# Reshaping a minibinder against a DUF1841 family protein

The target was a DUF1841 family protein from Nitrospinota.

Target sequence: MDFDKESQQRILRVAADKNEGRPTEELDERIARVLELHPEFDSIWEEGDMASIPREINGMIVNPFVHTVLHVIIDRQLQVGDPDYIAAAHTRLTEQGMDSHEALHAIIAIYANLHFAGTRKSTQFDSLDYETQVNSLAYKTE

Starting binder: NPGLSREERRRAREEERKAIVKEFRAGYKKVLELYKKGEDSEELRKAIEKLNDMFMNIDPSLFL

The two are predicted to dock like this:
């Protein structure tokens, strides 16, 4: 899934169809699960053109569209087991006592930083740095 | 900054976060004001673009 308008329209459709039963497409079902993690976004999906603008929610700056896409990317990596260190890191963090959703956000922060830094510099996503930073994640271990 | 204690680094990050939030709030307020005045203005599009650029340059670790 990418950060384009096609992906935005797909998320808006899944959000609009939330009460229509479970989606049949694998990607749409993944989007629906991610949307359930963030019920504070529900009213935002109804804002039309304003839905993709970053805003402050509960003292945090978030772009609901970007955040949803990032969740979908990490959810797929975790479910597929590729890269394998993503599932390992999520398991390690949760076994250390971190909430599962917080563990996803820790991984998302690394991915987002590398992705957007690469976009700004017109460079490729640095998979080795991704692995290094994900493997360095820890929770209350010291 | 490797020369700082853990507490000093935490405080420095909080001050950076507060400064970013302050600037973002001003930008968001401008977008809302322009949106209320009228649709499709070039000022509105530029204000939205600036807000998106601010978001894209934020270190996600400051807000996660």
């Amino acid at each position: 899934m990418d950060f384009d308008k096609e992906s935005q329209q797909r998320i808006l459709r899944v959000a609009a169809d939330k009460n229509e039963g479970r989606p049949t497409e694998e990607l749409d079902e993944r989007i629906a699960r991610v949307l359930e993690l963030h019920p504070e976004f529900d009213s935002i999906w109804e804002e039309g053109d304003m839905a993709s603008i970053p805003r402050e929610i509960n003292g945090m700056i978030v772009n609901p569209f970007v955040h949803t896409v990032l969740h979908v990317i990490i959810d797929r990596q975790l479910q597929v087991g590729d890269p394998d260190y993503i599932a390992a890191a999520h398991t390690r963090l949760t076994e250390q006592g971190m909430d599962s959703h917080e563990a996803l956000h820790a991984i998302i922060a690394i991915y987002a930083n590398l992705h957007f830094a690469g976009t700004r510099k017109s460079t490729q996503f640095d998979s080795l740095d991704y692995e290094t930073q994900v493997n360095s994640l820890a929770y209350k271990t010291e | 900054n490797p020369g700082l204690s853990r507490e000093e680094r935490r405080r420095a990050r909080e001050e950076e976060r507060k400064a970013i939030v302050k600037e973002f709030r001003a930008g968001y307020k401008k977008v809302l004001e322009l949106y209320k005045k009228g649709e499709d203005s070039e000022e509105l599009r530029k204000a939205i673009e600036k807000l998106n650029d601010m978001f894209m340059n934020i270190d996600p670790s400051l807000f996660l």

Every structure and binding outcome here came from computation, and nothing was measured.

## The two helices and the surface around target P54

The variant carrying L51→Y and F55→R showed poorer predicted binding than the starting design. In the binder's second helix, L51 had rested on target P54, and F55 on target P54, I61, V62, N63 and V66. The variant could not be placed reliably. A charge in that largely nonpolar patch was probably costly, although the tyrosine may also have contributed.

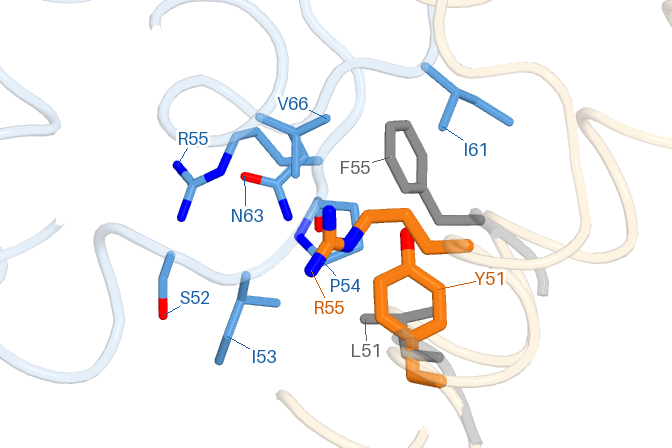
L51→Y and F55→R laid onto the earlier pose, with old side chains gray, new ones orange and target residues, including P54, I61 and V66, blue. Here and below, any dashes link polar atoms that lie close in one sampled model; the text counts only contacts that most of the models share.

The predicted affinity of the V21→T and F24→M variant increased. In the first helix, T21 still touched target I61, while M24 kept target P54 and I61 but gave up target R55. Binder F63 also gained target M60. Flexible methionine may have eased the fit, but neither replacement was tested alone. This variant became the parent sequence, the basis for subsequent replacements and comparisons.

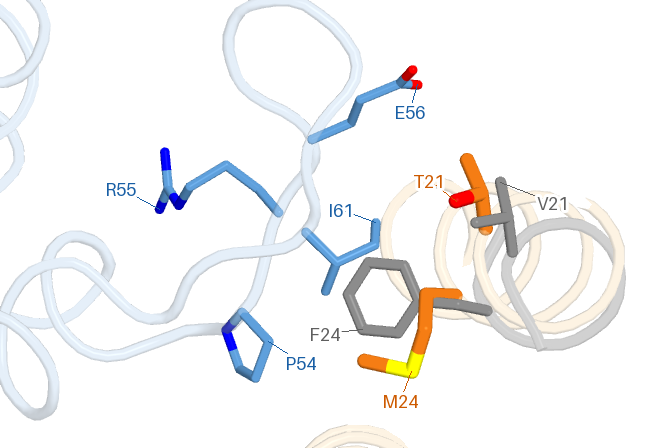
V21→T and F24→M beside target P54, R55, E56 and I61.

Owing to Y28→V and L64→F, the modelled complex weakened. Binder Y28 had lain against target I53 and R55, and L64, in the terminal loop, against target H105, I108 and A109. No dependable pose emerged to show what either new side chain did, and the pair was dropped.

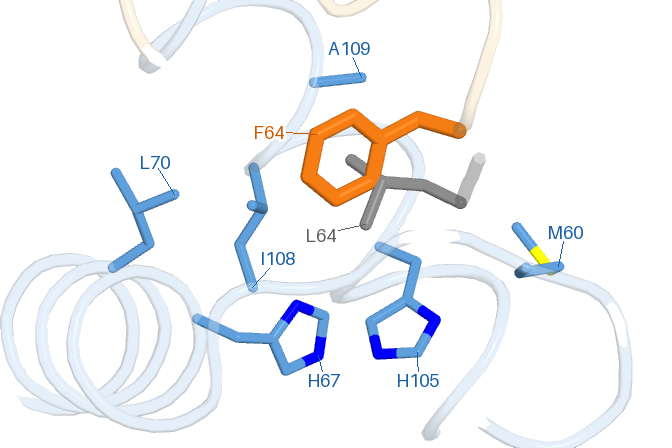
L64→F near target H67, H105, I108 and A109.

The effect of Y35→M on predicted binding was detrimental. The tyrosine, late in the first helix, had covered target M50, and the variant's placement was uncertain. Aromatic rings pair well with methionine, but the contacts did not establish why this particular substitute fared worse.

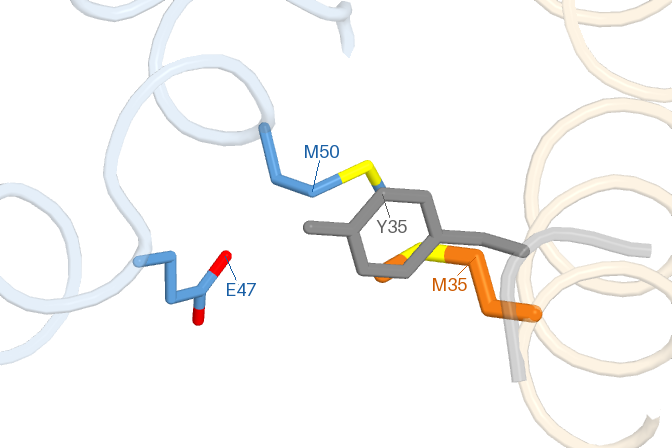
Y35→M with target E47 and M50.

With L32→Y, the binder was predicted to hold the target about as firmly. Both side chains only grazed target M50, suggesting that this first-helix position lay at the rim. Binder V31 picked up target I53, but the parent sequence was retained.

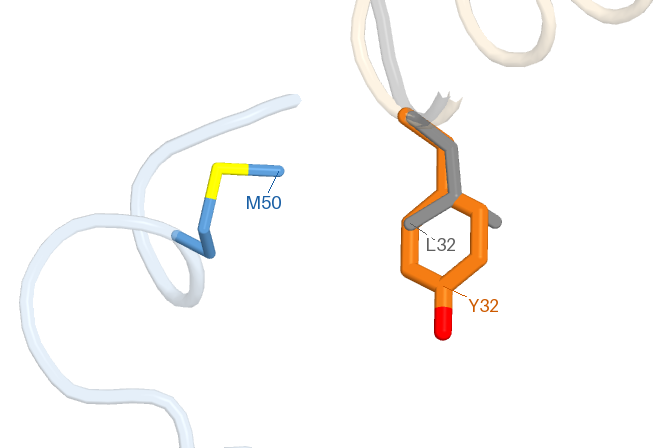
L32→Y beside target M50.

The Y28→V variant showed poorer computed binding. It had no trustworthy pose, so this replacement was damaging even without L64→F. Valine was probably too short to span target I53 and R55 as the ring had, and its branching near the backbone also suits helices poorly.

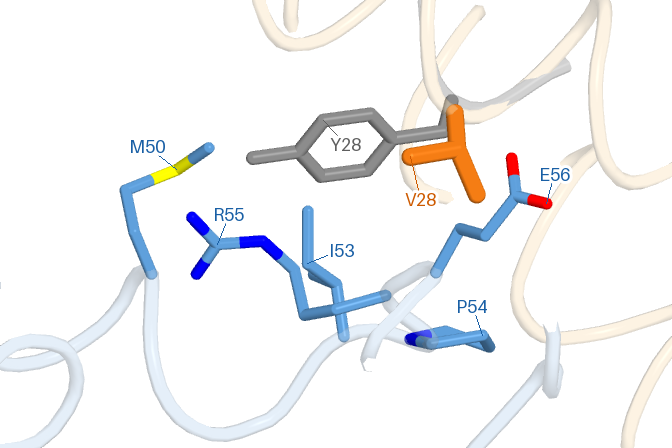
Y28→V near target I53, P54 and R55.

## The binder's tail and first helix

The expected affinity of the F63→Y and L64→F variant was maintained. Binder Y63 kept target I61 but lost M60, while F64 kept target H105 and A109 and traded I108 for H67. The tail seemed to tolerate these rings, although opposing effects could have cancelled. The pair was not adopted.

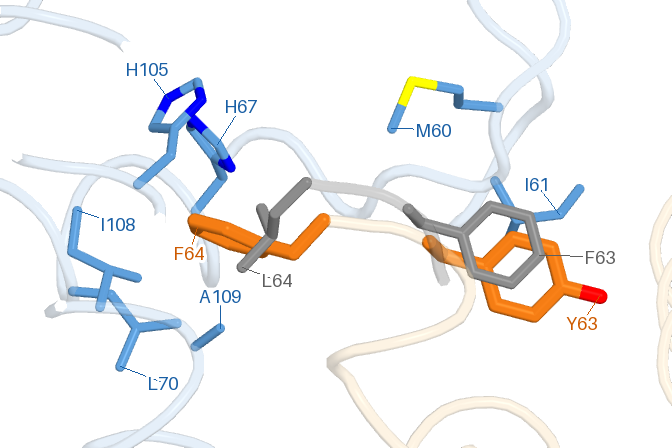
F63→Y and L64→F with target M60, I61, H67, H105 and A109.

Owing to T21→I and N57→Y, the predicted complex weakened. Binder T21 had touched target I61, whereas N57, in the second helix, had scarcely reached target R120. Both replacements added bulk, but without a credible pose the cause remained unresolved.

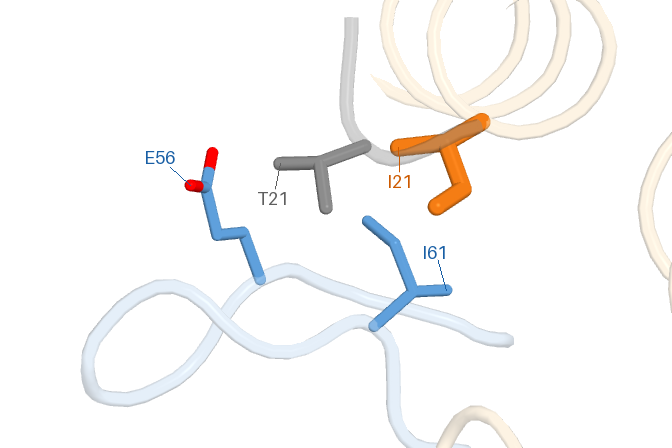
T21→I beside target E56 and I61.

The effect of Y35→K and L64→F on modelled binding was favorable. Binder K35 still lay against target M50, presumably through its hydrocarbon stem, so a ring was not essential there. F64 retained leucine's partners, target H105, I108 and A109, and added H67. That broader coverage may have helped, but L64→F had brought no net gain in earlier pairings, so the credit could not be assigned. Both replacements entered the parent sequence.

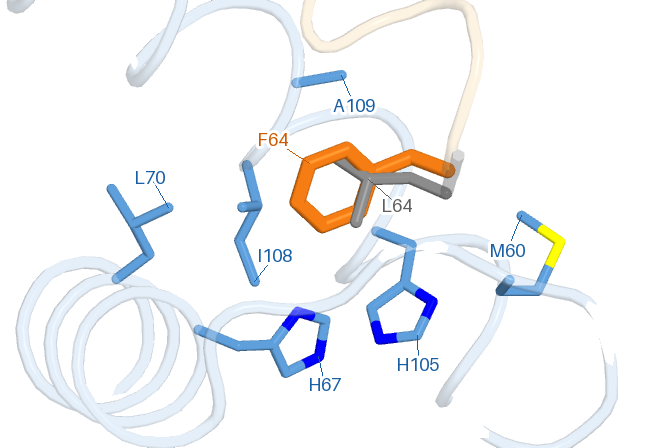
L64→F among target H67, L70, H105, I108 and A109.

With T21→M and Y28→N, the binder held the target far less firmly in the prediction. M21 still touched target I61. Binder Y28 had packed against target I53 and R55 and hydrogen-bonded to the latter, whereas N28 offered only a hydrogen bond to the backbone of target P54. In the tail, F63 lost target M60, and F64 exchanged target H105 for L70. As with valine, losing the ring at position 28 was a likely cause, though M21 could not be cleared.

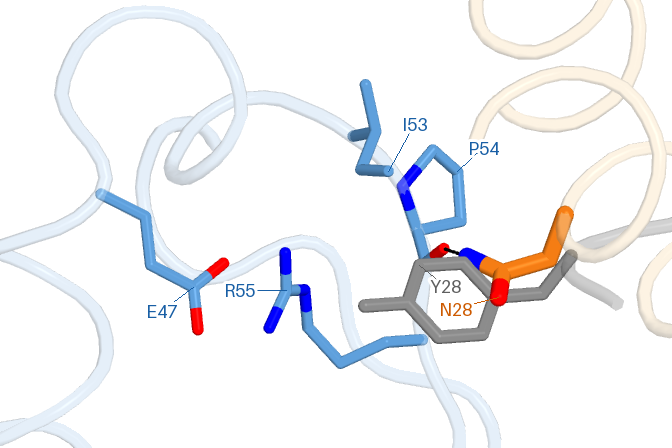
Y28→N near target I53, P54 and R55.

## The binder's loops

The E39→K variant showed essentially unchanged predicted binding. Neither side chain made a lasting target contact from the loop between the helices, which probably explains why reversing the charge mattered so little. The parent sequence kept E39.

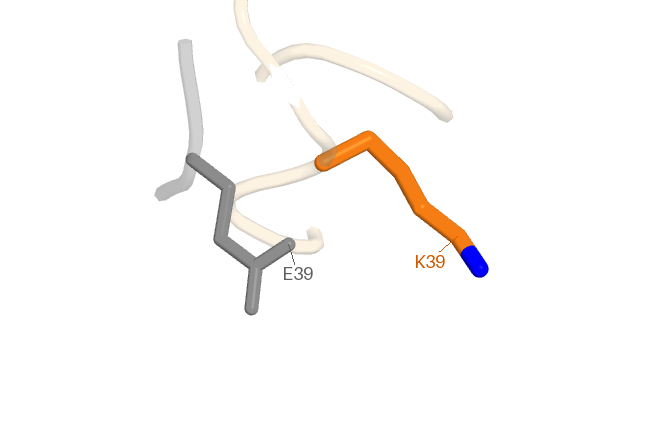
E39→K, with no target residue close enough to draw.

The P60→H variant's computed affinity increased greatly. Proline, in the terminal loop, had touched target A112 and N113. Histidine kept both, reached target F116 and added a backbone hydrogen bond with target N113. Nearby, binder D59 gained a hydrogen bond to that same asparagine, and binder F55 also met target F116. Replacing proline frees the backbone and restores its amide hydrogen, which, together with the larger ring, may have let the loop settle against this target helix. H60 joined the parent sequence.

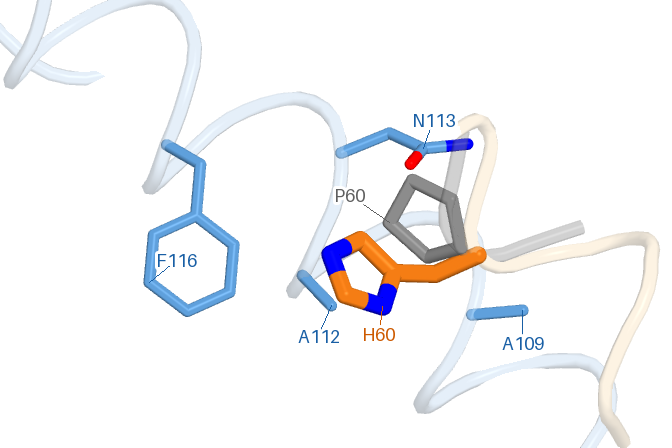
P60→H beside target A109, A112, N113 and F116.

## The central patch and its edges

Owing to F55→R and L62→I, the modelled complex weakened sharply. Binder F55 had bridged target P54, I61, N63, V66 and F116, while loop residue L62 had only brushed target M60. No reliable arrangement was found. Arginine in the phenylalanine's nonpolar site was again the likelier cause, though it was never tested alone.

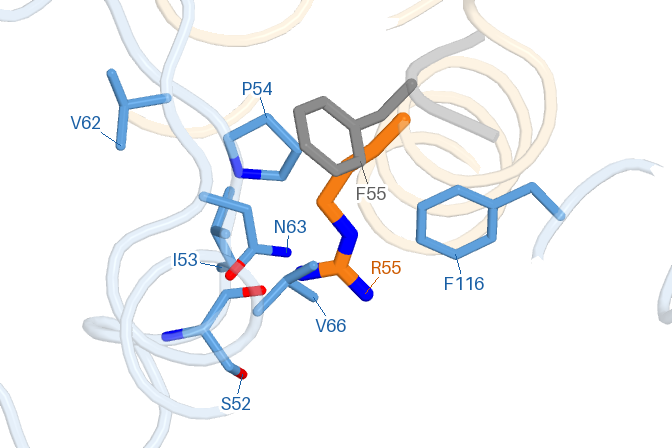
F55→R laid onto the earlier pose, near target P54, N63, V66 and F116.

The effect of E39→K and N52→Q on predicted binding was neutral. Binder K39 again found no steady partner. In the second helix, N52 had barely reached the target, whereas the longer glutamine leaned on target P54 and hydrogen-bonded to target N63 and the backbone of target S52. Such bonds may merely repay the cost of shedding water. Neither replacement was kept.

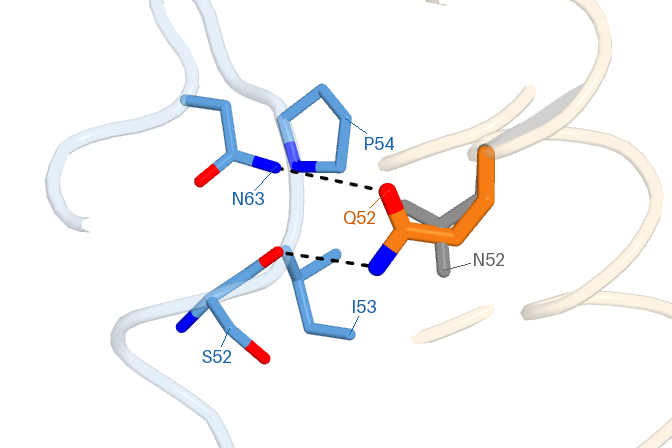
N52→Q with target S52, I53, P54 and N63.

With R17→Y, the binder was expected to hold the target less firmly. Both residues hydrogen-bonded from the first helix to the backbone of target G59, and binder V31 even gained target M50. The contacts therefore did not explain the decline, and R17 stayed.

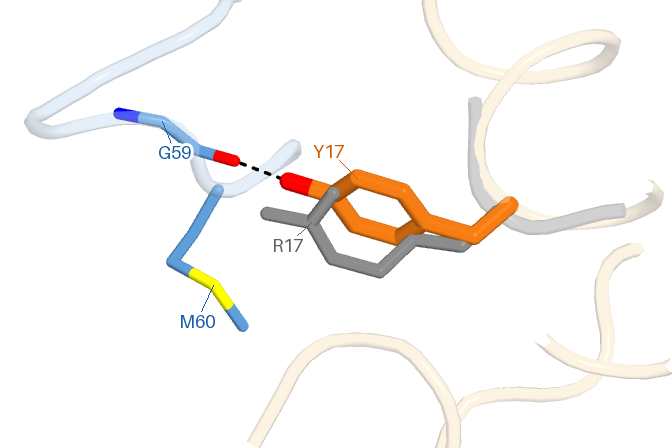
R17→Y beside target G59 and M60.

The M24→F and F64→M variant showed about the same computed binding. Binder F24 kept target P54 and I61, while M64 kept target H105 and A109 but lost H67 and I108. Elsewhere, binder T21 shifted from target I61 to E56, and binder R25 and Y28 gained packing against target E56 and M50, respectively. Binder R17 let go of target G59, and L51 of target P54. Gains and losses may have balanced, and the parent sequence stood.

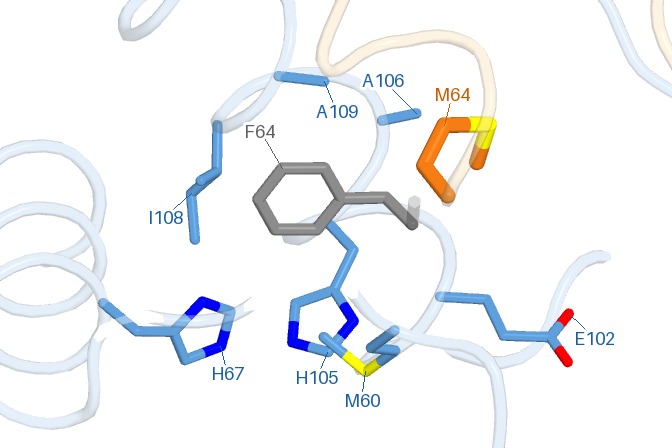
F64→M near target H67, H105, I108 and A109.

## The second helix against target I53 and P54

The predicted affinity of the I48→M and F55→V variant decreased steeply. Binder M48 preserved the contact with target I53, but V55 retained only target P54 of the ring's partners. Binder M24 lost target P54, and hydrogen bonds from binder R17 and M56 disappeared. New contacts, including a hydrogen bond from binder N52 to target N63, did not compensate. Valine probably left the central patch underfilled.

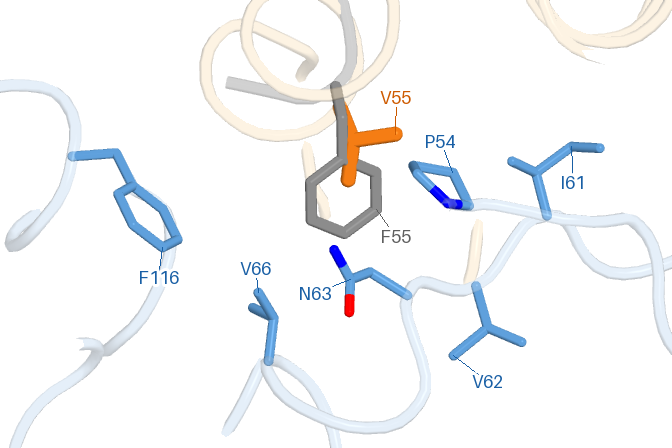
F55→V among target P54, I61, N63, V66 and F116.

After I48→V, the modelled complex stayed about as stable as before. The smaller side chain still reached target I53, and binder V31 gained target M50. Isoleucine's extra carbon thus appeared dispensable, although the parent sequence kept it.

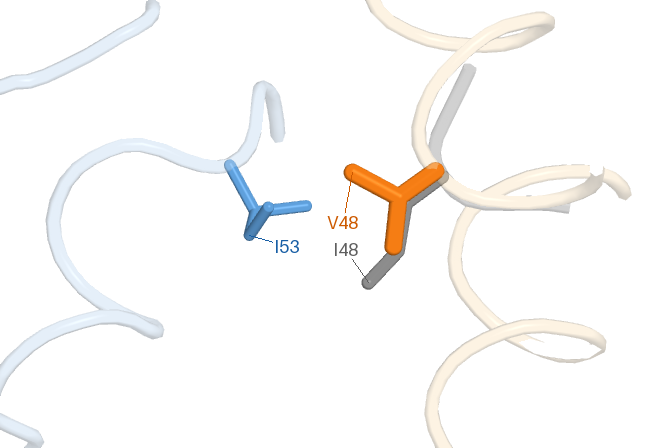
I48→V beside target I53.

The effect of I48→L and F55→A on predicted binding was strongly detrimental. Binder L48 only skimmed target I53, and A55 touched target P54 alone. Since position 48 had tolerated valine, the missing ring was the more plausible cause, though leucine's looser contact may have added to it.

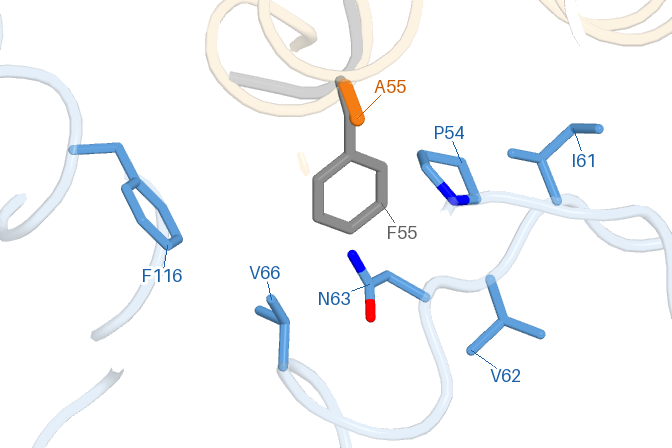
F55→A near target P54, I61, N63, V66 and F116.

## The whole interface

The best design carried V21→T, F24→M, Y35→K, P60→H and L64→F, and was predicted to bind far better than the start.

Final sequence: NPGLSREERRRAREEERKAITKEMRAGYKKVLELKKKGEDSEELRKAIEKLNDMFMNIDHSLFF

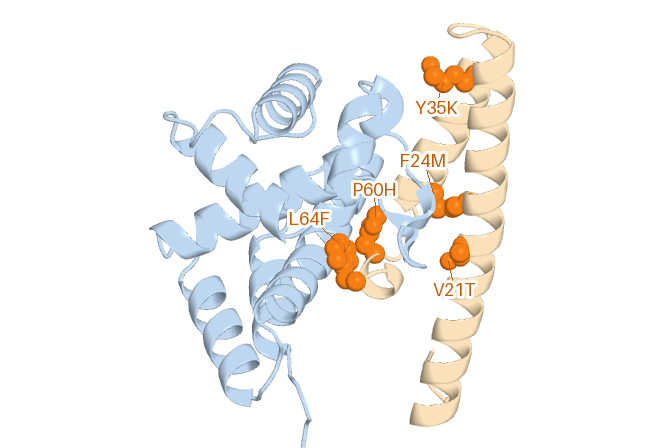
The final complex, with the target pale blue, the binder pale orange and side chains that differ from the start as orange spheres.

The predictions favored a binder anchored by aromatic rings: F55 across target P54, I61, N63, V66 and F116, and Y28 over target I53 and R55. They also favored histidine over proline at binder position 60, against target A112, N113 and F116, the clearest gain from a single replacement.

Around these anchors, the preferred binder paired T21 with M24 near target I61, and K35 on target M50 with F64 near target H67 and H105, although each pair was supported only jointly. Positions 24 and 64 appeared to accept more than one sizeable nonpolar side chain, and position 48 took isoleucine or valine. The replacements at binder positions 32, 39 and 52 offered little.

The predictions argued against methionine at binder position 35, tyrosine at 17 and, above all, trading the rings at 28 and 55 for small, polar or charged side chains. New hydrogen bonds did not rescue variants that had lost this aromatic packing.